The target is a bacterial acyltransferase, possibly a single domain of it, with the sequence: MFINASHEIGPIEHRAGKGINAPIRIEDGCWIGANVTIMPGVTIAKGCIIGAGTLVTEDTEENGIYVGIPARLIRKL

The starting design is a minibinder of 79 residues: SEMSLPINLAGYAEVELMFDGENITIEFKRYAENISPKELARIEKKRKEWEALAKKLPKSMDGFDAVAKAMLDFADELQ

Structure prediction before any mutation:
Amino acid sequence: MFINASHEIGPIEHRAGKGINAPIRIEDGCWIGANVTIMPGVTIAKGCIIGAGTLVTEDTEENGIYVGIPARLIRKL
Amino acid sequence: SEMSLPINLAGYAEVELMFDGENITIEFKRYAENISPKELARIEKKRKEWEALAKKLPKSMDGFDAVAKAMLDFADELQ
Repeated sequence: MFINASHEIGPIEHRAGKGINAPIRIEDGCWIGANVTIMPGVTIAKGCIIGAGTLVTEDTEENGIYVGIPARLIRKL
Repeated sequence: SEMSLPINLAGYAEVELMFDGENITIEFKRYAENISPKELARIEKKRKEWEALAKKLPKSMDGFDAVAKAMLDFADELQ
């Protein structure tokens, strides 16, 4: 599940003037859990594990395990 | 809030660590078919240790993180 826009109350996409078309990028080898929310413009670097229910607000480091709201790096693989 | 993290024990087992806002729980999804009795016993001992730890720790993300780190440390030892 991906969110390409945030900061607005509205239809499917949440718009905040700047960043409306900030694509989310998920690089190779990632495992993305259920109900993960990724903010606009964020890149999930290669080899990451993102725990279910996590809110990702910033780019991740390669091979990182992330959990929480907001996401925290818990271990590099 | 619901949180879960899959943890791979160096190919010997797939485990899911979960927190539902009230309880930290650990579910062993699968053991490798070729796991030796010695490794199985070692992992089952750790399972009991982690379950006891989860029961003792705060029912919070801090407790969840602590259990996760213990499991990941063991996964590193198995490699």

The site combines a hydrophobic surface on the target's strands (Ile65, Val67 and Ile74), two arginines (Arg72 and Arg75), and loop residues including Trp31, Ile49, Ala52, Gly53 and Gly68. The binder meets it with its first strand, where Ser4 forms a backbone hydrogen bond with target Ala52, and with its second helix. All structures and outcomes described here are computational predictions, and real binding may differ.

## Candidate 1: position 73

Changing binder aspartate 73 to tyrosine is predicted to weaken binding greatly. The aspartate, on the second helix, forms a salt bridge with target Arg75, whereas the variant cannot be placed on the target with confidence. Lost charge and added bulk are both plausible causes.

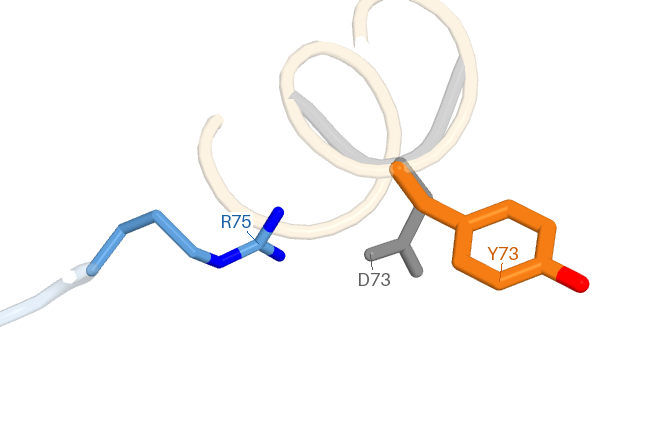
Binder Asp73 (old side chain, gray) and Tyr73 (new, orange) are overlaid on the earlier pose beside target Arg75 (blue). These views use one predicted model apiece and draw its polar contacts as dashes; only those that persist from model to model count as bonds in the text.

## Candidate 2: positions 3 and 72

Two binder substitutions, methionine 3 to serine and leucine 72 to aspartate, together weaken predicted binding sharply. Met3 lies against target Gly53, Val67 and Gly68, and Leu72 against target Ile65 and Arg75. No reliable complex emerges, probably because hydrophobic contact is lost, although the two effects cannot be separated.

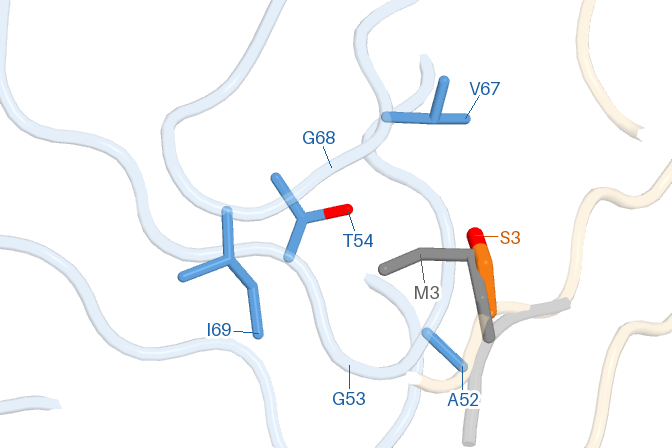
Methionine 3 to serine is overlaid on the earlier pose near target Gly53, Val67 and Gly68.

## Candidate 3: positions 65 and 72

With binder aspartate 65 changed to methionine and leucine 72 to valine, binding is expected to be much weaker. The pair removes a salt bridge to target Arg72 and shortens the side chain facing target Ile65. The binder's placement becomes uncertain, and either substitution could be responsible.

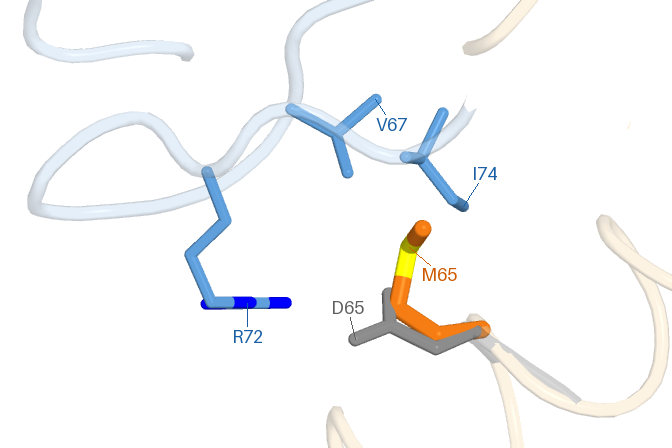
Aspartate 65 to methionine is superimposed on the earlier pose with target Val67, Arg72 and Ile74.

## Candidate 4: position 73

The substitution of binder aspartate 73 to glutamate is predicted to weaken binding severely. Although the charge that pairs with target Arg75 is preserved, no dependable pose results. Since tyrosine also fares badly, side-chain length appears to matter here.

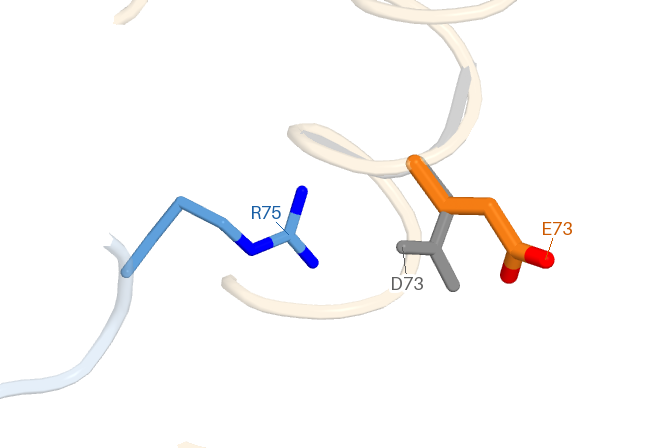
Aspartate 73 to glutamate is overlaid on the earlier pose beside target Arg75.

## Candidate 5: position 6

Changing binder proline 6 to methionine greatly weakens modelled binding. The proline, in the first strand, rests against target Trp31 and Ile49, and the variant has no well-defined binding mode. A compact, rigid ring may fit the tryptophan and restrain the backbone as a flexible chain cannot.

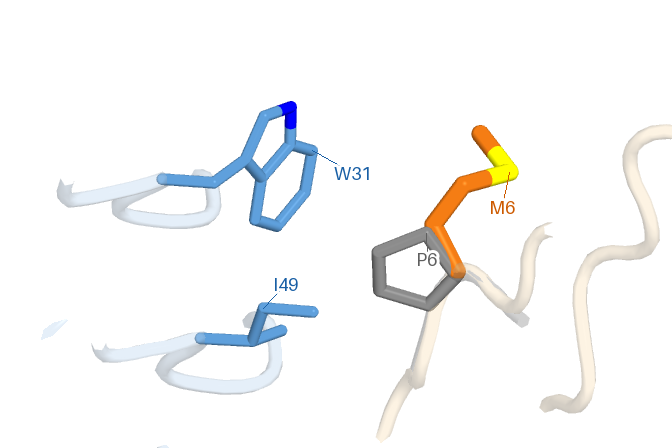
Proline 6 to methionine is superimposed on the earlier pose with target Trp31 and Ile49.

## Candidate 6: position 69

Converting binder lysine 69 to glutamate leaves predicted binding essentially unchanged. This helical position keeps its contact with target Ile74 and exchanges a backbone hydrogen bond to target Arg75 for a salt bridge. The exchange may be roughly even, and the starting design remains the current lead.

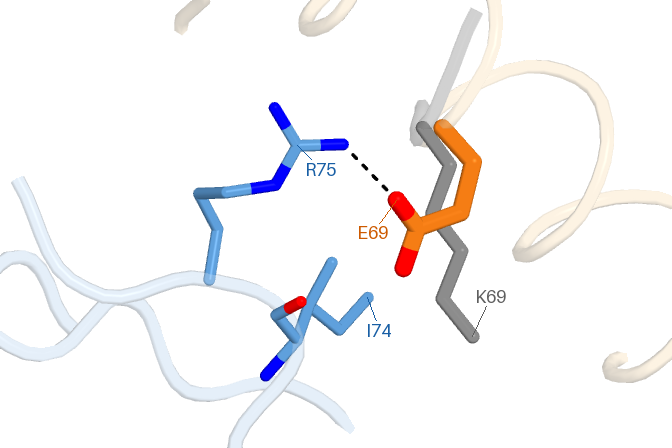
Lysine 69 to glutamate is shown with target Ile74 and Arg75.

## Candidate 7: position 8

Changing binder asparagine 8 to aspartate makes little difference to computed binding. Neither residue holds a steady target contact from this strand position, which may explain the indifference. Binder Met3 loses its contact with target Val67, and the substitution is not kept.

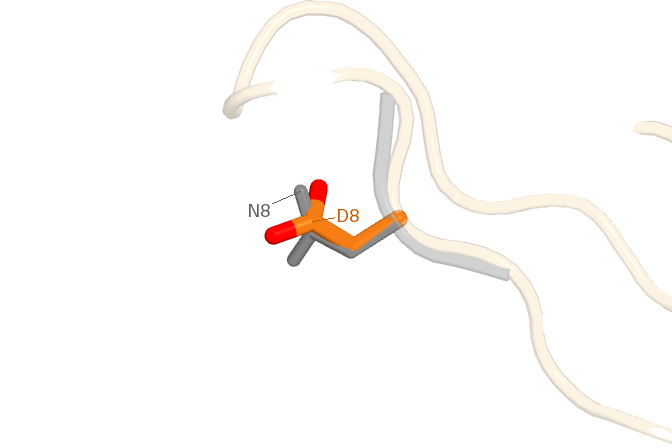
Asparagine 8 to aspartate is shown with no target residue near enough to draw.

## Candidate 8: position 2

The substitution of binder glutamate 2 to tryptophan is predicted to weaken binding. The glutamate only grazes target Ala52 and Gly53, yet the variant's pose is unreliable. The large indole may be hard to accommodate beside this loop.

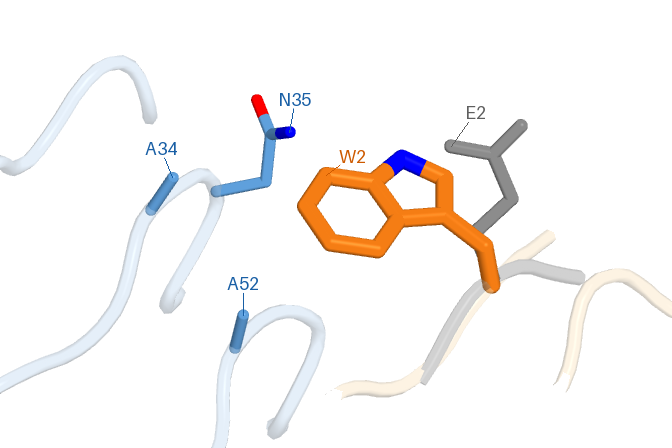
Glutamate 2 to tryptophan appears with target Ala34, Asn35 and Ala52.

## Candidate 9: position 72

When binder leucine 72 is changed to threonine, predicted binding weakens sharply. Leucine's packing against target Ile65 and Arg75 gives way to an uncertain pose. This single substitution suggests a need for hydrophobic reach, consistent with the paired substitutions that placed aspartate or valine here.

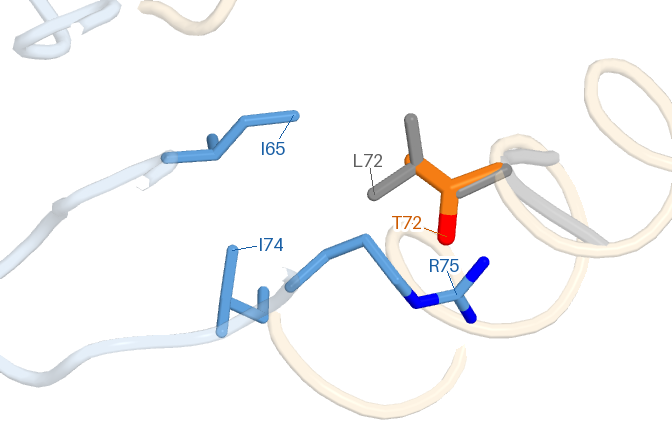
Leucine 72 to threonine is overlaid on the earlier pose with target Ile65, Ile74 and Arg75.

## Candidate 10: position 2

Changing binder glutamate 2 to proline is expected to leave binding about the same. Proline brushes target Ala52 and Gly53 as glutamate does, so the charge seems dispensable. The current lead stays as it is.

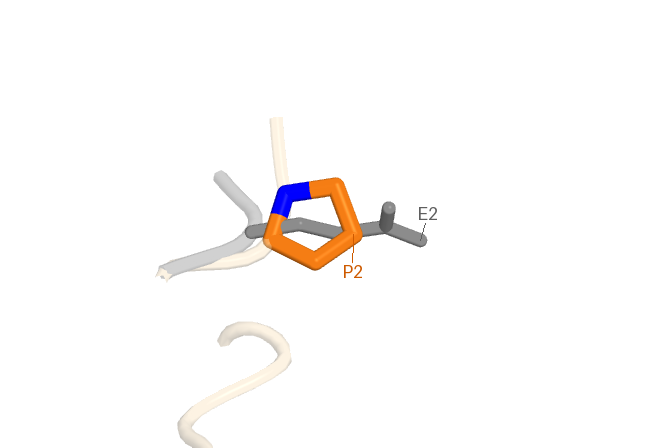
Glutamate 2 to proline is shown with no target residue close enough to include.

## Candidate 11: position 3

The substitution of binder methionine 3 to phenylalanine is predicted to strengthen binding. The ring keeps the contacts with target Gly53, Val67 and Gly68 and also reaches Ile69, although binder Leu5 loses touch with target Val67. Glycines leave their backbone accessible, which probably suits a flat aromatic group. This candidate becomes the current lead.

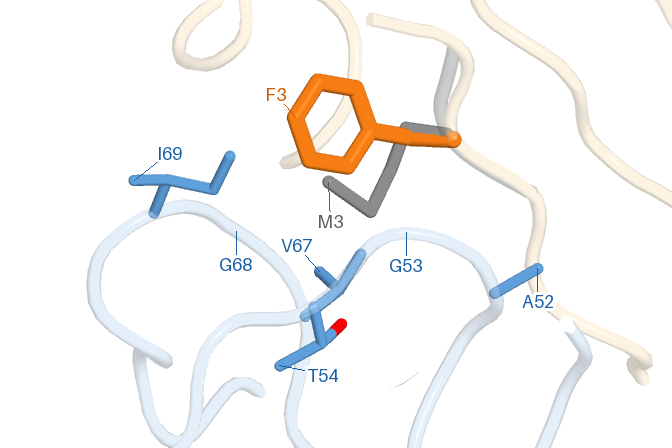
Methionine 3 to phenylalanine appears among target Gly53, Val67, Gly68 and Ile69.

## Candidate 12: positions 61 and 73

Changing binder methionine 61 to leucine and aspartate 73 to tyrosine greatly weakens computed binding. In the current lead, these helical residues contact target Val67 and Arg75 respectively, but the variant has no trustworthy pose. Tyr73 was damaging alone and may suffice to explain this, leaving the effect of Leu61 unknown.

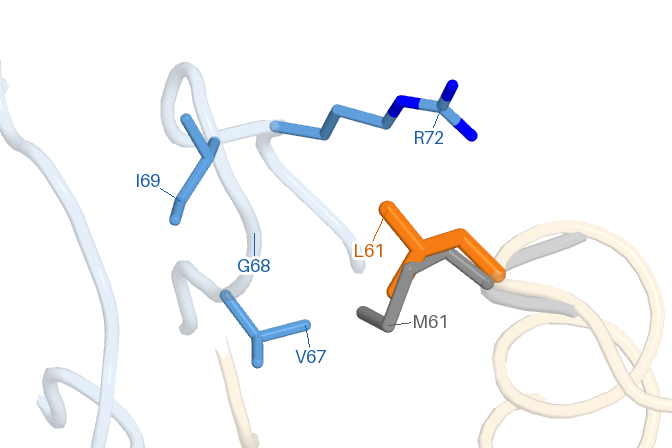
Methionine 61 to leucine is overlaid on the earlier pose near target Val67, Gly68, Ile69 and Arg72.

## Candidate 13: position 6

With binder proline 6 changed to aspartate, much weaker binding is predicted. The proline's packing on target Trp31 and Ile49 is lost, and no convincing arrangement replaces it. A carboxylate is ill suited to this nonpolar patch, though the methionine result suggests that shape also matters.

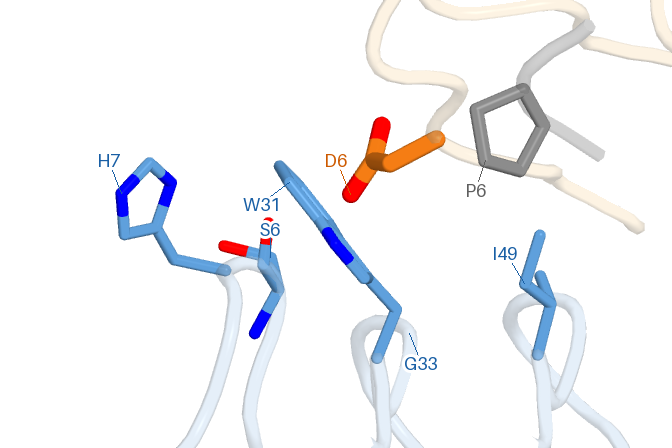
Proline 6 to aspartate is shown near target Trp31, Gly33 and Ile49.

## Candidate 14: position 3

Converting binder phenylalanine 3 to tyrosine is predicted to weaken binding severely. Phenylalanine nestles against target Gly53, Val67, Gly68 and Ile69, yet one added hydroxyl leaves the complex poorly defined. That group may lack room or a hydrogen-bonding partner.

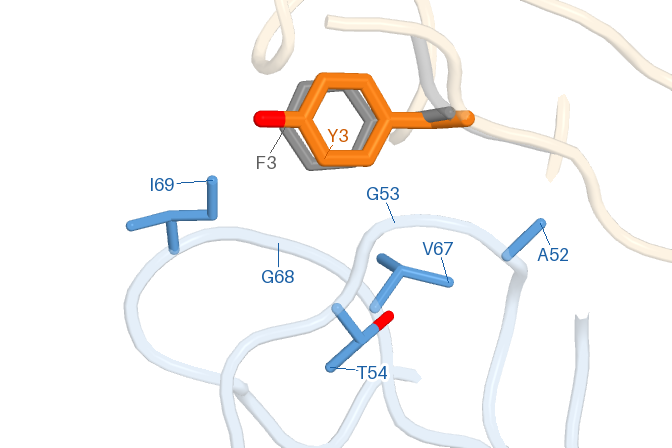
Phenylalanine 3 to tyrosine appears among target Gly53, Val67, Gly68 and Ile69.

## Candidate 15: positions 62 and 69

Together, binder aspartate 62 to glutamate and lysine 69 to glutamate strengthen predicted binding. Position 62 loses its salt bridge with target Arg72, which binder Met61 now touches. Glu69 retains contact with target Ile74 and gains a salt bridge and a backbone hydrogen bond to Arg75. An acid plausibly suits that arginine, but Glu69 alone was neutral in the starting design, so neither substitution can take sole credit. Both enter the current lead.

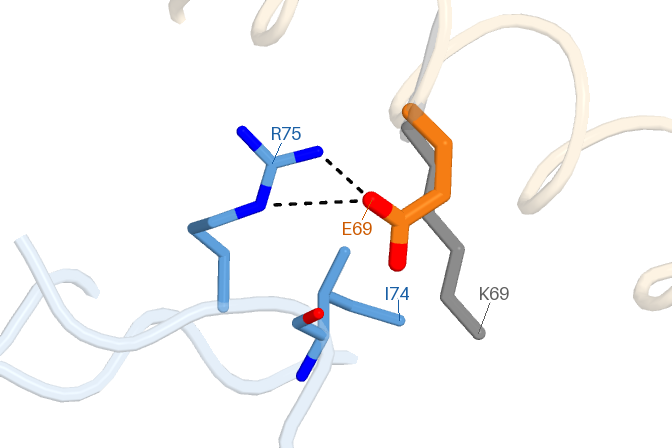
Lysine 69 to glutamate is shown beside target Ile74 and Arg75.

## Candidate 16: position 61

Changing binder methionine 61 to glutamine is expected to strengthen binding. Methionine lies against target Val67 and Arg72, whereas glutamine contacts Gly68 and Arg72 and hydrogen-bonds to the target backbone at Ile69 and Pro70. Its amide probably secures the loop through polar groups that methionine cannot satisfy. Binder Leu5 regains target Val67, while Pro6 loses target Ile49. The substitution is carried forward.

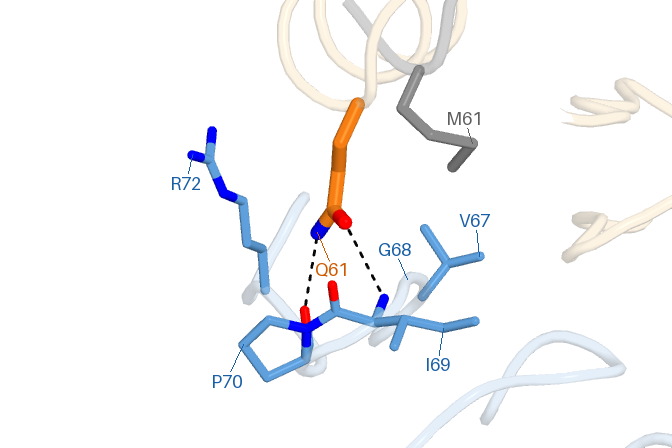
Methionine 61 to glutamine appears with target Val67, Gly68, Ile69, Pro70 and Arg72.

## Candidate 17: position 65

When binder aspartate 65 is changed to isoleucine, modelled binding strengthens. A salt bridge with target Arg72 and contact with Ile74 give way to packing against target Val67 and Arg72, suggesting that nonpolar coverage is worth more here than the charge pair. Binder Pro6 regains target Ile49 and Leu72 reaches target Ile74, while Leu5 and Gln61 lose target Val67 and Arg72 respectively. This candidate becomes the current lead.

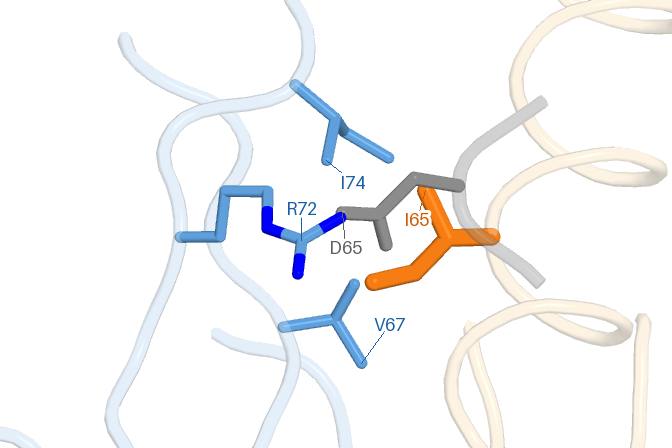
Aspartate 65 to isoleucine is shown with target Val67, Arg72 and Ile74.

## Candidate 18: position 72

The substitution of binder leucine 72 to aspartate is predicted to weaken binding greatly. The binder adopts a different pose, in which the aspartate forms a salt bridge with target Arg75 and touches Leu77. This apparently cannot compensate for losing leucine's contacts with target Ile65 and Ile74 and its backbone hydrogen bond to Arg75.

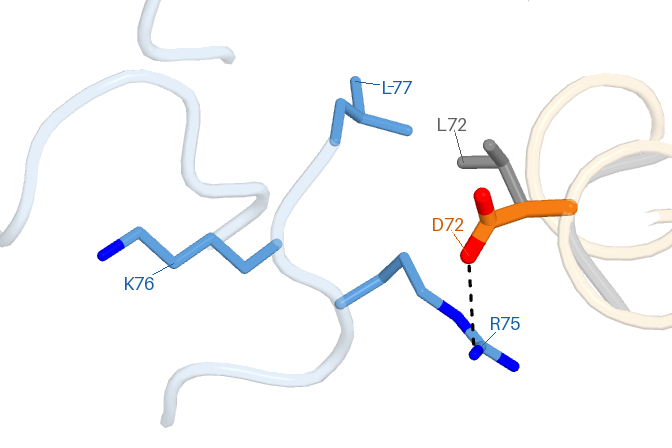
Leucine 72 to aspartate is shown near target Arg75, Lys76 and Leu77, with the earlier binder superimposed on the new pose.

## The resulting design

The best design is candidate 17, which is predicted to bind far more strongly than the start. It carries Phe3, Gln61, Glu62, Ile65 and Glu69: SEFSLPINLAGYAEVELMFDGENITIEFKRYAENISPKELARIEKKRKEWEALAKKLPKSQEGFIAVAEAMLDFADELQ

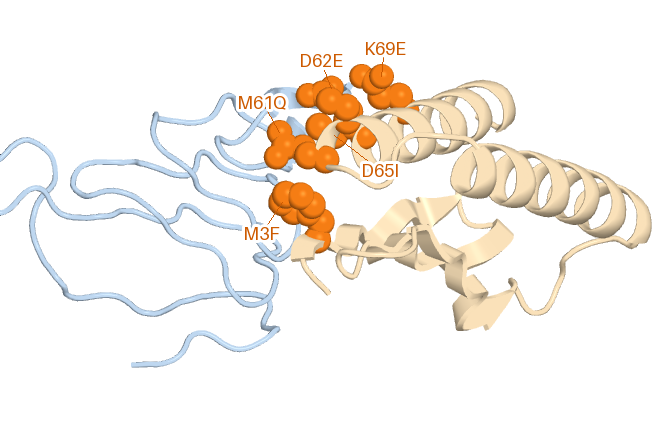
The whole complex shows the target in pale blue and the binder in pale orange, with substituted side chains as orange spheres.

On the binder's first strand, the predictions favor phenylalanine at position 3 against the target's glycine-containing loops and proline at position 6 against target Trp31 and Ile49. Between them, Ser4 pairs with the backbone of target Ala52, and Leu5 covers target Ile65.

On the second helix, they favor glutamine at position 61 to bond with the target's loop backbone, and hydrophobic Phe64, Ile65 and Leu72 over the target's nonpolar strand surface. Acidic residues complete the interface, with Asp73 and Asp76 pairing with target Arg75. In the final model Glu62 also pairs with target Arg72, while Glu69 keeps only its backbone hydrogen bond, so the salt bridges of these two glutamates seem less dependable.

The predictions disfavor short polar residues at binder position 72, tyrosine at 3, tryptophan at 2, methionine or aspartate at 6, and tyrosine or even glutamate at 73.